# Mutating an antibody Fv against a UPF0033 domain-containing protein

The target is a UPF0033 domain-containing protein from Alphaproteobacteria.

Target sequence: MNTVHVVDARGMRCPWPALRAAKAMRAHNEVLILADDPIAPGELEALASRRGWQYMTVDDSRGPAFMLVSGQIPQ

Starting Fv, with each chain numbered sequentially: VH: QVQLVQSGAEVKKPGSSVKVSCKASGYIFRKYHMEWVRQAPGQGLEWMGIIVIVLGITDYNQRFKGRVTITADESTSTAYMELSSLRSEDTAVYYCARGSDNSVLSLALWGQGTLVTVSS VL: DIVMTQTPLSLSVTPGQPASISCRSSQSLTASDGDTFLHWYLQKPGQSPQLLIYEVSNRASGVPDRFSGSGSGTDFTLKISRVEAEDVGVYYCMQSLEGPLTFGQGTKLEIK

Predicted complex (target, then binder):
């Protein structure tokens, strides 16, 4: 079973979701971020681009959710 | 030799503005954030705000009611804090600080501080 | 805002004796992922603050092992097992769970 690490940043205004995500990515290769600040999707995508991480939106019953994956390229 | 070097002391009149600089060296400036903390004489530490440099996005302590502006210039690896409409109670030492790779949200690296004196 | 309350506010210690500083937060500092965002700083006379302990119990680089941190939830403690003259200064706890980041009032440590 692959357990994805979840960062719950709902209720936080930017830049706090992105900072929590960056901290989590130091310890985890895949992180699911829950964030509801309307600016957060753009900020998380920009962070991922600058760090070389993959960024994708995902469906989640808890609300807006975003997956970050460290720069692992399948071989 | 990672360090933060701040601009020199300033004396200001009430109602004016001050802009303190914080030059980073020894690391990749844009990969980190920068935070500002002040300390009035004989008092404790007060967080002022943060910039995430690569994104240009800020958050401020509401206590300053929009008087604080934090910016960064990637080409010179320098962060700035500007405090407007200065009052005598703004007399303080102003510090820049950032977190570490081991704990992004701690203040592991501090500048030397900049004394700003506001007097009539 | 999260209020951080330190006790005592002043502490006078004979060299070689232990010291203990308490920090209490107005709400839990533990995030849903299990991380706890409580840090300790020392400001020696005439100097910038320096990080001692991050995330409750992790010593920052170069910090002697006579410094230790513990606690959970809302109650945290910094201990110095044997106080030395160079430990003089003001100690602050700080939370970074949510903005605005907030510090305790400080605890001034003096040598008797």
């Amino acid at each position: 079973m692959n357990t994805v690490h979840v960062v719950d940043a709902r209720g936080m205004r930017c830049p706090w979701p992105a900072l929590r995500a960056a901290k989590a990515m130091r310890a985890h290769n895949e992180v699911l971020i829950l964030a509801d600040d309307p600016i957060a999707p753009g900020e998380l995508e920009a962070l991922a681009s600058r760090r070389g991480w993959q960024y994708m939106t995902v469906d989640d019953s808890r609300g807006p959710a975003f997956m970050l994956v460290s720069g692992q390229i399948p071989q | 030799q990672v360090q933060l070097v701040q601009s020199g002391a300033e004396v200001k009149k009430p109602g004016s503005s001050v802009k303190v600089s914080c030059k980073a060296s020894g690391y990749i400036f844009r990969k980190y954030h920068m935070e500002w903390v002040r300390q009035a004489p004989g008092q404790g530490l007060e967080w002022m705000g943060i910039i995430v440099i690569v994104l240009g996005i800020t958050d401020y302590n509401q206590r300053f009611k929009g008087r604080v502006t934090i910016t960064a210039d990637e080409s010179t690896s320098t962060a700035y804090m500007e405090l407007s409409s200065l009052r005598s109670e703004d007399t303080a030492v102003y510090y820049c600080a950032r977190g570490s790779d081991n704990s992004v949200l701690s203040l592991a690296l501090w500048g030397q501080g900049t004394l700003v004196t506001v007097s009539s | 805002d999260i209020v951080m309350t330190q006790t005592p506010l002043s502490l006078s210690v004979t060299p070689g004796q232990p010291a203990s500083i308490s920090c209490r937060s107005s709400q839990s500092l533990t995030a849903s992922d299990g991380d706890t965002f409580l840090h300790w700083y020392l400001q020696k006379p005439g100097q910038s603050p320096q990080l001692l302990i991050y995330e409750v119990s992790n010593r920052a680089s170069g910090v002697p092992d006579r410094f230790s941190g513990s606690g959970s939830g809302t109650d945290f403690t910094l201990k110095i097992s044997r106080v030395e003259a160079e430990d003089v200064g003001v100690y602050y706890c700080m939370q970074s769970l949510e903005g605005p980041l907030t510090f305790g009032q400080g605890t001034k440590l003096e040598i008797k």

All structures and binding outcomes described here are computed predictions, not measurements.

## CDR-L1 and CDR-H2

The first candidate carries VL F37I, and with it in place, predicted binding falls steeply. In the starting design, VL Phe37 rests against the target's Arg20 and Lys23. A flat ring suits the long side chains of these basic residues, and a shorter, branched isoleucine may not cover them. The variant has no reliable modelled pose, so its own contacts are unknown.

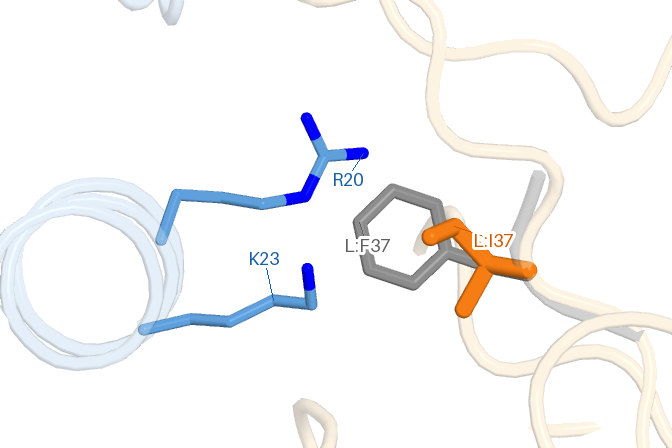
VL F37I laid onto the earlier design's pose, with the old side chain gray, the new one orange and target Arg20 and Lys23 blue. The close-ups each come from a single predicted structure, whose polar contacts are dashed; the text follows the consensus of the predictions, so the two can differ.

The candidate pairing VH D101I with VL F37M comes out as likely looser than the current lead, still the starting design. VH Ile101 makes a backbone hydrogen bond with target Arg26, against which the aspartate packed. VL Met37 touches target Lys23 but gives up Arg20. Elsewhere, VL Ser32 gains a hydrogen bond to the backbone of target Asp8, VL Asp33 loses its bond to target His5, and VH Ile50 leaves target Trp16. The missing ring may again matter, though either mutation could be responsible.

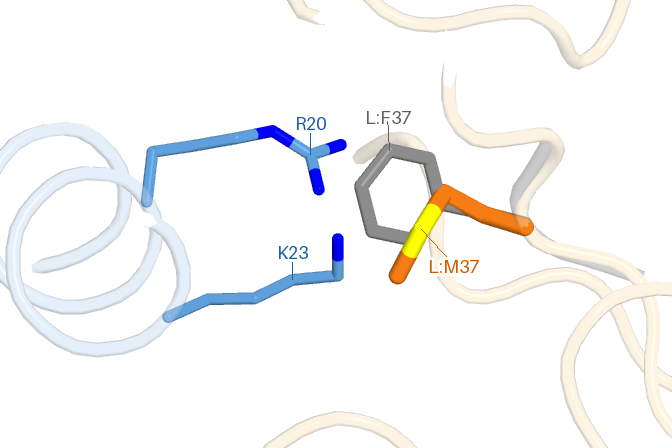
VL F37M beside target Arg20 and Lys23.

For VH I50Y together with VH V52P, the computed result is a large loss in binding relative to the current lead. VH Ile50 normally meets target Trp16, while VH Val52 lies against target Pro15 and Leu19. No trustworthy pose emerges for the variant. Tyrosine could crowd this hydrophobic patch and proline could distort the loop, but their effects cannot be separated.

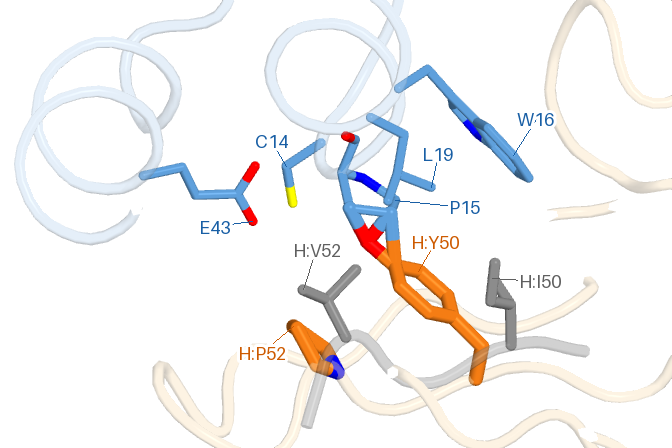
VH I50Y and V52P with target Cys14, Pro15, Trp16, Leu19 and Glu43.

Against the target, the VL A31D candidate is predicted to perform worse than the current lead. VL Ala31 only grazes target Arg20, whereas the aspartate forms a salt bridge with it. However, VH Lys31 loses its backbone hydrogen bond to target Arg51, VH His33 comes away from target Leu19, and VH Glu74 loses its salt bridge with target Arg50. The new charge pair may shift the Fv at the expense of the other chain's contacts.

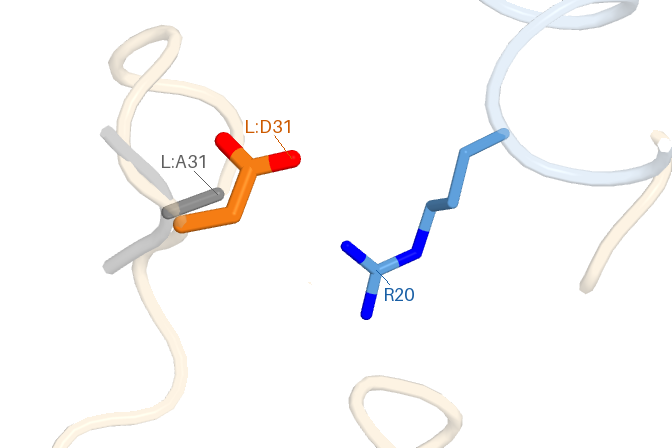
VL A31D next to target Arg20.

With VH I57K in place, predicted binding stays about level. VH Ile57 sits against target Pro15 and Glu43. The lysine swaps the Pro15 contact for target Cys14 and adds a salt bridge with Glu43, while VH Ile50 gains packing with target Leu19 and VH Asp59 with target Trp16. Charged groups must shed water to pair up, which may cancel the benefit. The mutation is not kept.

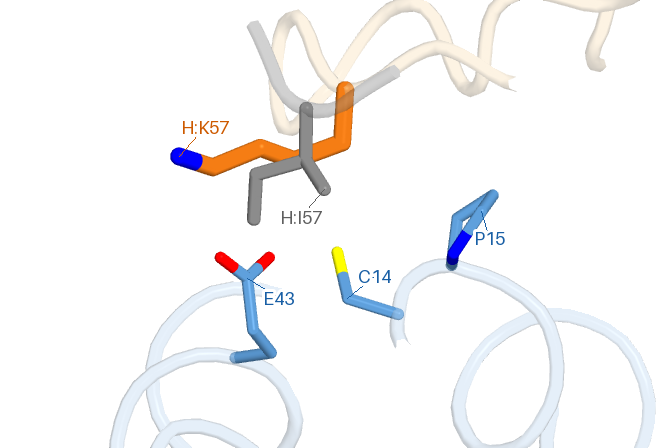
VH I57K among target Cys14, Pro15 and Glu43.

## Around target Arg50 and Arg51

The VH R30N candidate comes out as likely tighter than the current lead. VH Arg30 holds a positive charge close to target Arg50. Neutral asparagine removes that pairing and makes a backbone hydrogen bond with target Arg51. VH Lys31 also gains a backbone hydrogen bond to target Arg26, VH Ile50 reaches target Leu19 and VH Val54 reaches target Arg51, although VH Asp101 stops packing against Arg26. Relief of charge repulsion is a plausible cause, and this candidate becomes the current lead.

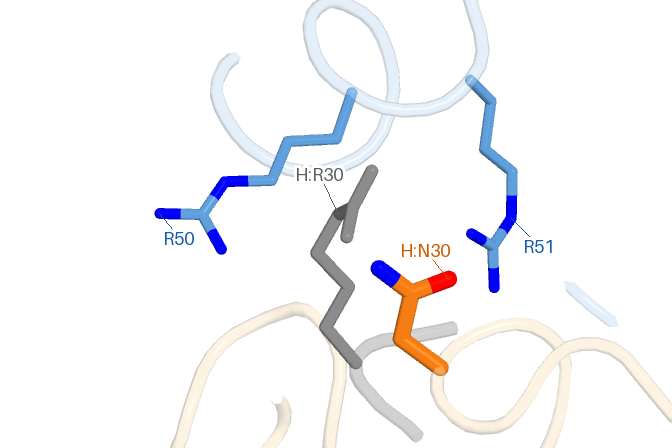
VH R30N facing target Arg50 and Arg51.

When binding is computed for VH V54S, the result is a loss relative to the current lead. VH Val54 lies against target Arg50 and Arg51 and makes a backbone hydrogen bond with Arg50. Serine retains only the Arg50 packing. The backbone bonds from VH Asn30 to target Arg51 and from VH Lys31 to target Arg26 also disappear, and new contacts from VH Asp101 and VH Leu105 apparently do not compensate. Valine probably suits the nonpolar stems of the arginines better than a small polar group does.

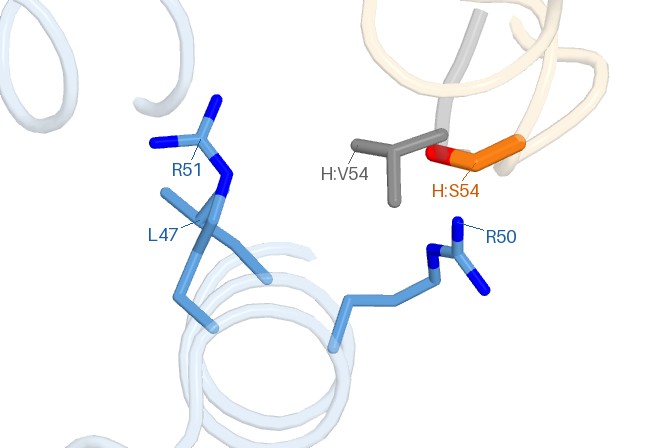
VH V54S with target Leu47, Arg50 and Arg51.

## CDR-H3 and CDR-L3

The candidate combining VH L105R and VL G99F is predicted to perform far worse than the current lead. Beforehand, VH Leu105 contacts target Leu19, and VL Gly99 just brushes target Trp16. The variant cannot be placed on the target with confidence. Arginine would bring positive charge near target Arg20 and Lys23, and phenylalanine adds a ring where there was no side chain, so either could be disruptive.

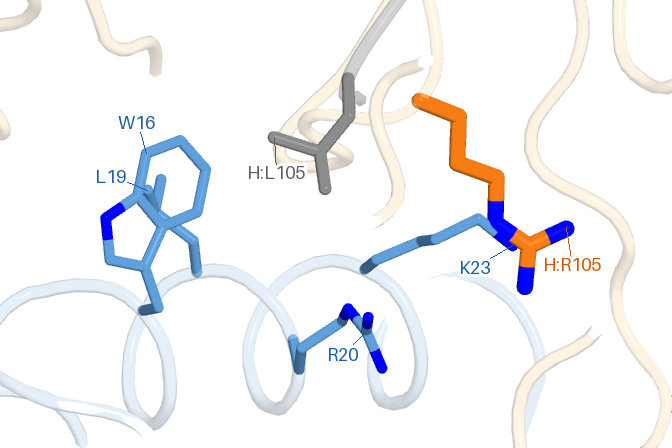
VH L105R laid onto the earlier design's pose, with target Trp16, Leu19, Arg20 and Lys23.

With VL G99L alone in place, predicted binding falls. Leucine packs against target Trp16, which the glycine hardly reaches, but VH Trp47 loses its own contact with that ring. VH Ile50 also leaves target Leu19, and VH Lys31 loses its backbone bond to target Arg51, while VH Val104, VH Leu105 and VL Ser32 gain contacts. Bulk here seems to displace existing interactions as it creates new ones.

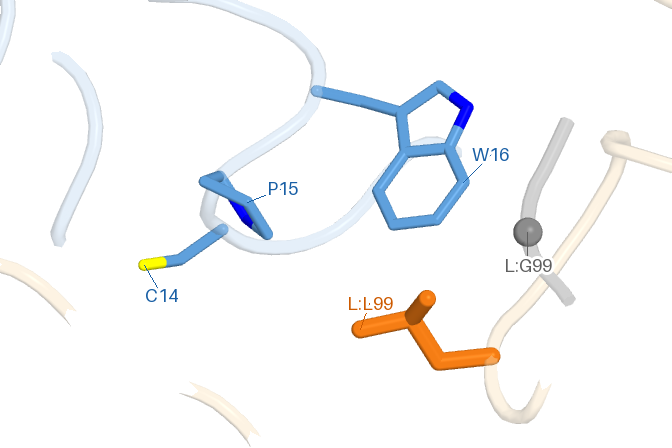
VL G99L near target Cys14, Pro15 and Trp16.

The VH V104I candidate is modelled as a likely tighter binder than the current lead. Valine and isoleucine both rest on target Lys23 and Arg26, so the contacts alone do not explain the gain. The extra carbon may fill the space along those side chains more snugly. The mutation is carried forward with VH R30N.

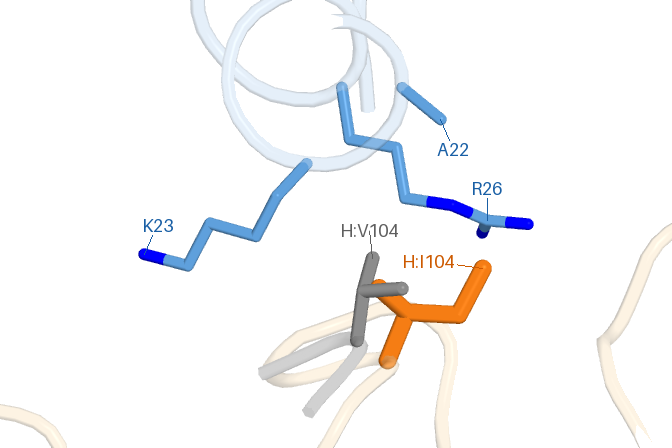
VH V104I against target Ala22, Lys23 and Arg26.

For VH L105F, the binding calculation gives a loss relative to the current lead. In that lead, VH Leu105 only skims target Trp16 and Leu19, whereas phenylalanine presses against both, and against target Arg20 and Lys23. VH Ile50 also gains contact with Trp16. These added contacts do not account for the loss, although the rigid ring may fit only with some strain.

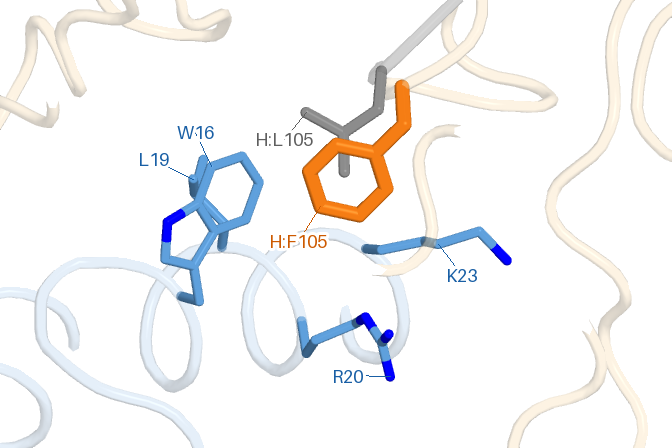
VH L105F with target Trp16, Leu19, Arg20 and Lys23.

## The CDR1 and CDR3 loops of both chains

Against the target, the candidate with VL D35Y and VL L101Y is expected to perform better than the current lead. VL Asp35 forms a salt bridge with target Lys23. Tyrosine instead lies against target His5 and Lys23 and hydrogen-bonds to target His28. VL Tyr101 meets target Trp16 as the leucine did, and VH Leu105 gains packing with Lys23. Losing the aspartate may be affordable because VL Glu55 still pairs with that lysine. Neither tyrosine can be credited alone, and both join the current lead.

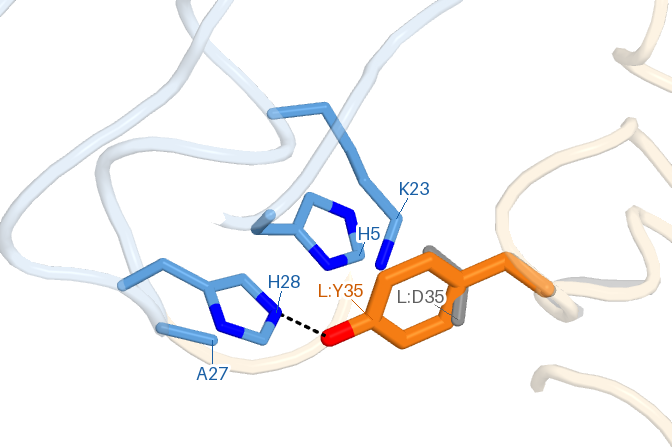
VL D35Y among target His5, Lys23, Ala27 and His28.

With VH N30P and VH L105I in place, predicted binding drops sharply. In the current lead, VH Asn30 makes a backbone hydrogen bond with target Arg51, and VH Leu105 touches target Lys23. The variant yields no dependable pose. Proline restricts the backbone and isoleucine branches close to it, so either might reshape its loop.

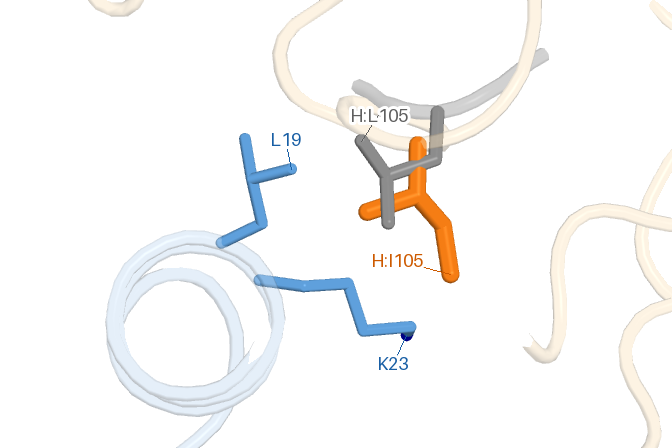
VH L105I beside target Leu19 and Lys23.

The VL D33R candidate comes out as likely far looser than the current lead. VL Asp33 both hydrogen-bonds to target His5 and rests against it, while the arginine variant has no reliable placement. Arginine is longer and cannot accept a side-chain hydrogen bond as aspartate can. Its positive charge may also be unwelcome on this largely basic face.

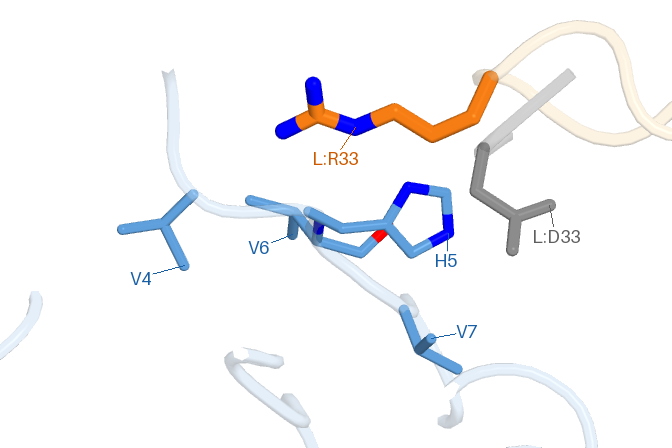
VL D33R laid onto the earlier design's pose, with target Val4, His5, Val6 and Val7.

For VH K31S, computed binding is about on par with the current lead. VH Lys31 makes a backbone hydrogen bond with target Arg26 while holding a like charge near it. Serine keeps the bond and removes the charge, which suggests that this particular repulsion costs little. The lysine stays.

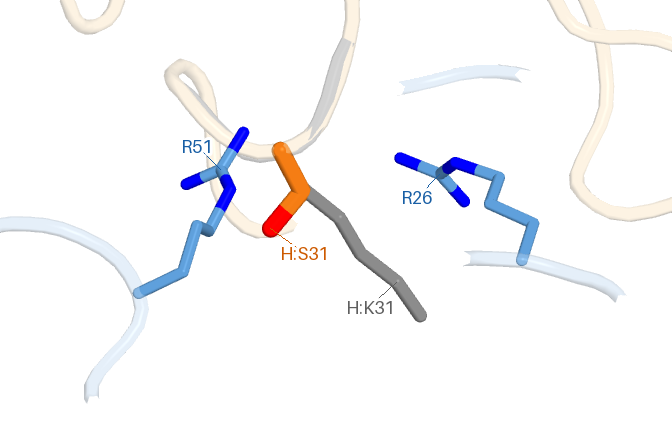
VH K31S with target Arg26 and Arg51.

## The interface as a whole

The best design overall carries VH R30N, VH V104I, VL D35Y and VL L101Y. It is predicted to bind far better than the starting Fv, and its interface is modelled with confidence.

Final Fv: VH: QVQLVQSGAEVKKPGSSVKVSCKASGYIFNKYHMEWVRQAPGQGLEWMGIIVIVLGITDYNQRFKGRVTITADESTSTAYMELSSLRSEDTAVYYCARGSDNSILSLALWGQGTLVTVSS VL: DIVMTQTPLSLSVTPGQPASISCRSSQSLTASDGYTFLHWYLQKPGQSPQLLIYEVSNRASGVPDRFSGSGSGTDFTLKISRVEAEDVGVYYCMQSLEGPYTFGQGTKLEIK

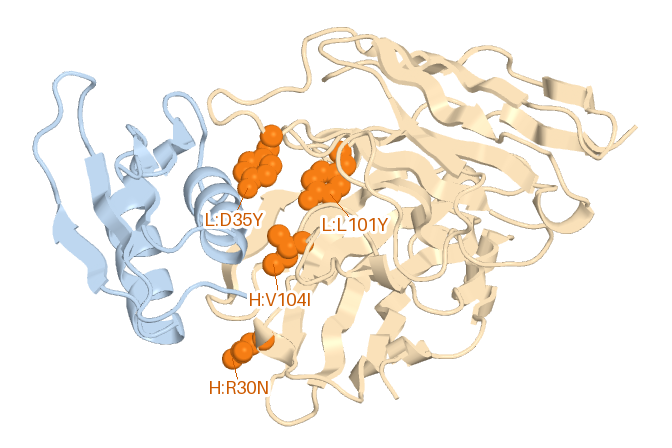
The final complex, with the target pale blue, the binder pale orange and the side chains that differ from the start as orange spheres.

The predictions favor nonpolar packing along the target's basic side chains. That means an aromatic ring at VL 37 against target Arg20 and Lys23, isoleucine at VH 104 against target Lys23 and Arg26, and valine over serine at VH 54 against target Arg50 and Arg51. The favored design also pairs those charges with acids: VL Glu55 with target Lys23, VH Asp101 with target Arg26, and VH Glu74 with target Arg50. Neutral asparagine is preferred to arginine at VH 30, and aspartate to arginine at VL 33 beside target His5.

Around target Pro15, Trp16 and Leu19, the predictions favor keeping the moderate hydrophobic side chains of VH Ile50 and VH Val52, with leucine nearby at VH 105 and glycine at VL 99. Tyrosines at VL 35 and VL 101 are favored as a pair. The changes to avoid are added bulk at VH 105 or VL 99 and an aspartate at VL 31, while the prolines tried in CDR-H1 and CDR-H2 remain suspect, though neither was tested alone. A new salt bridge or extra packing does not by itself improve predicted binding, so each is best weighed against what the rest of the interface gives up.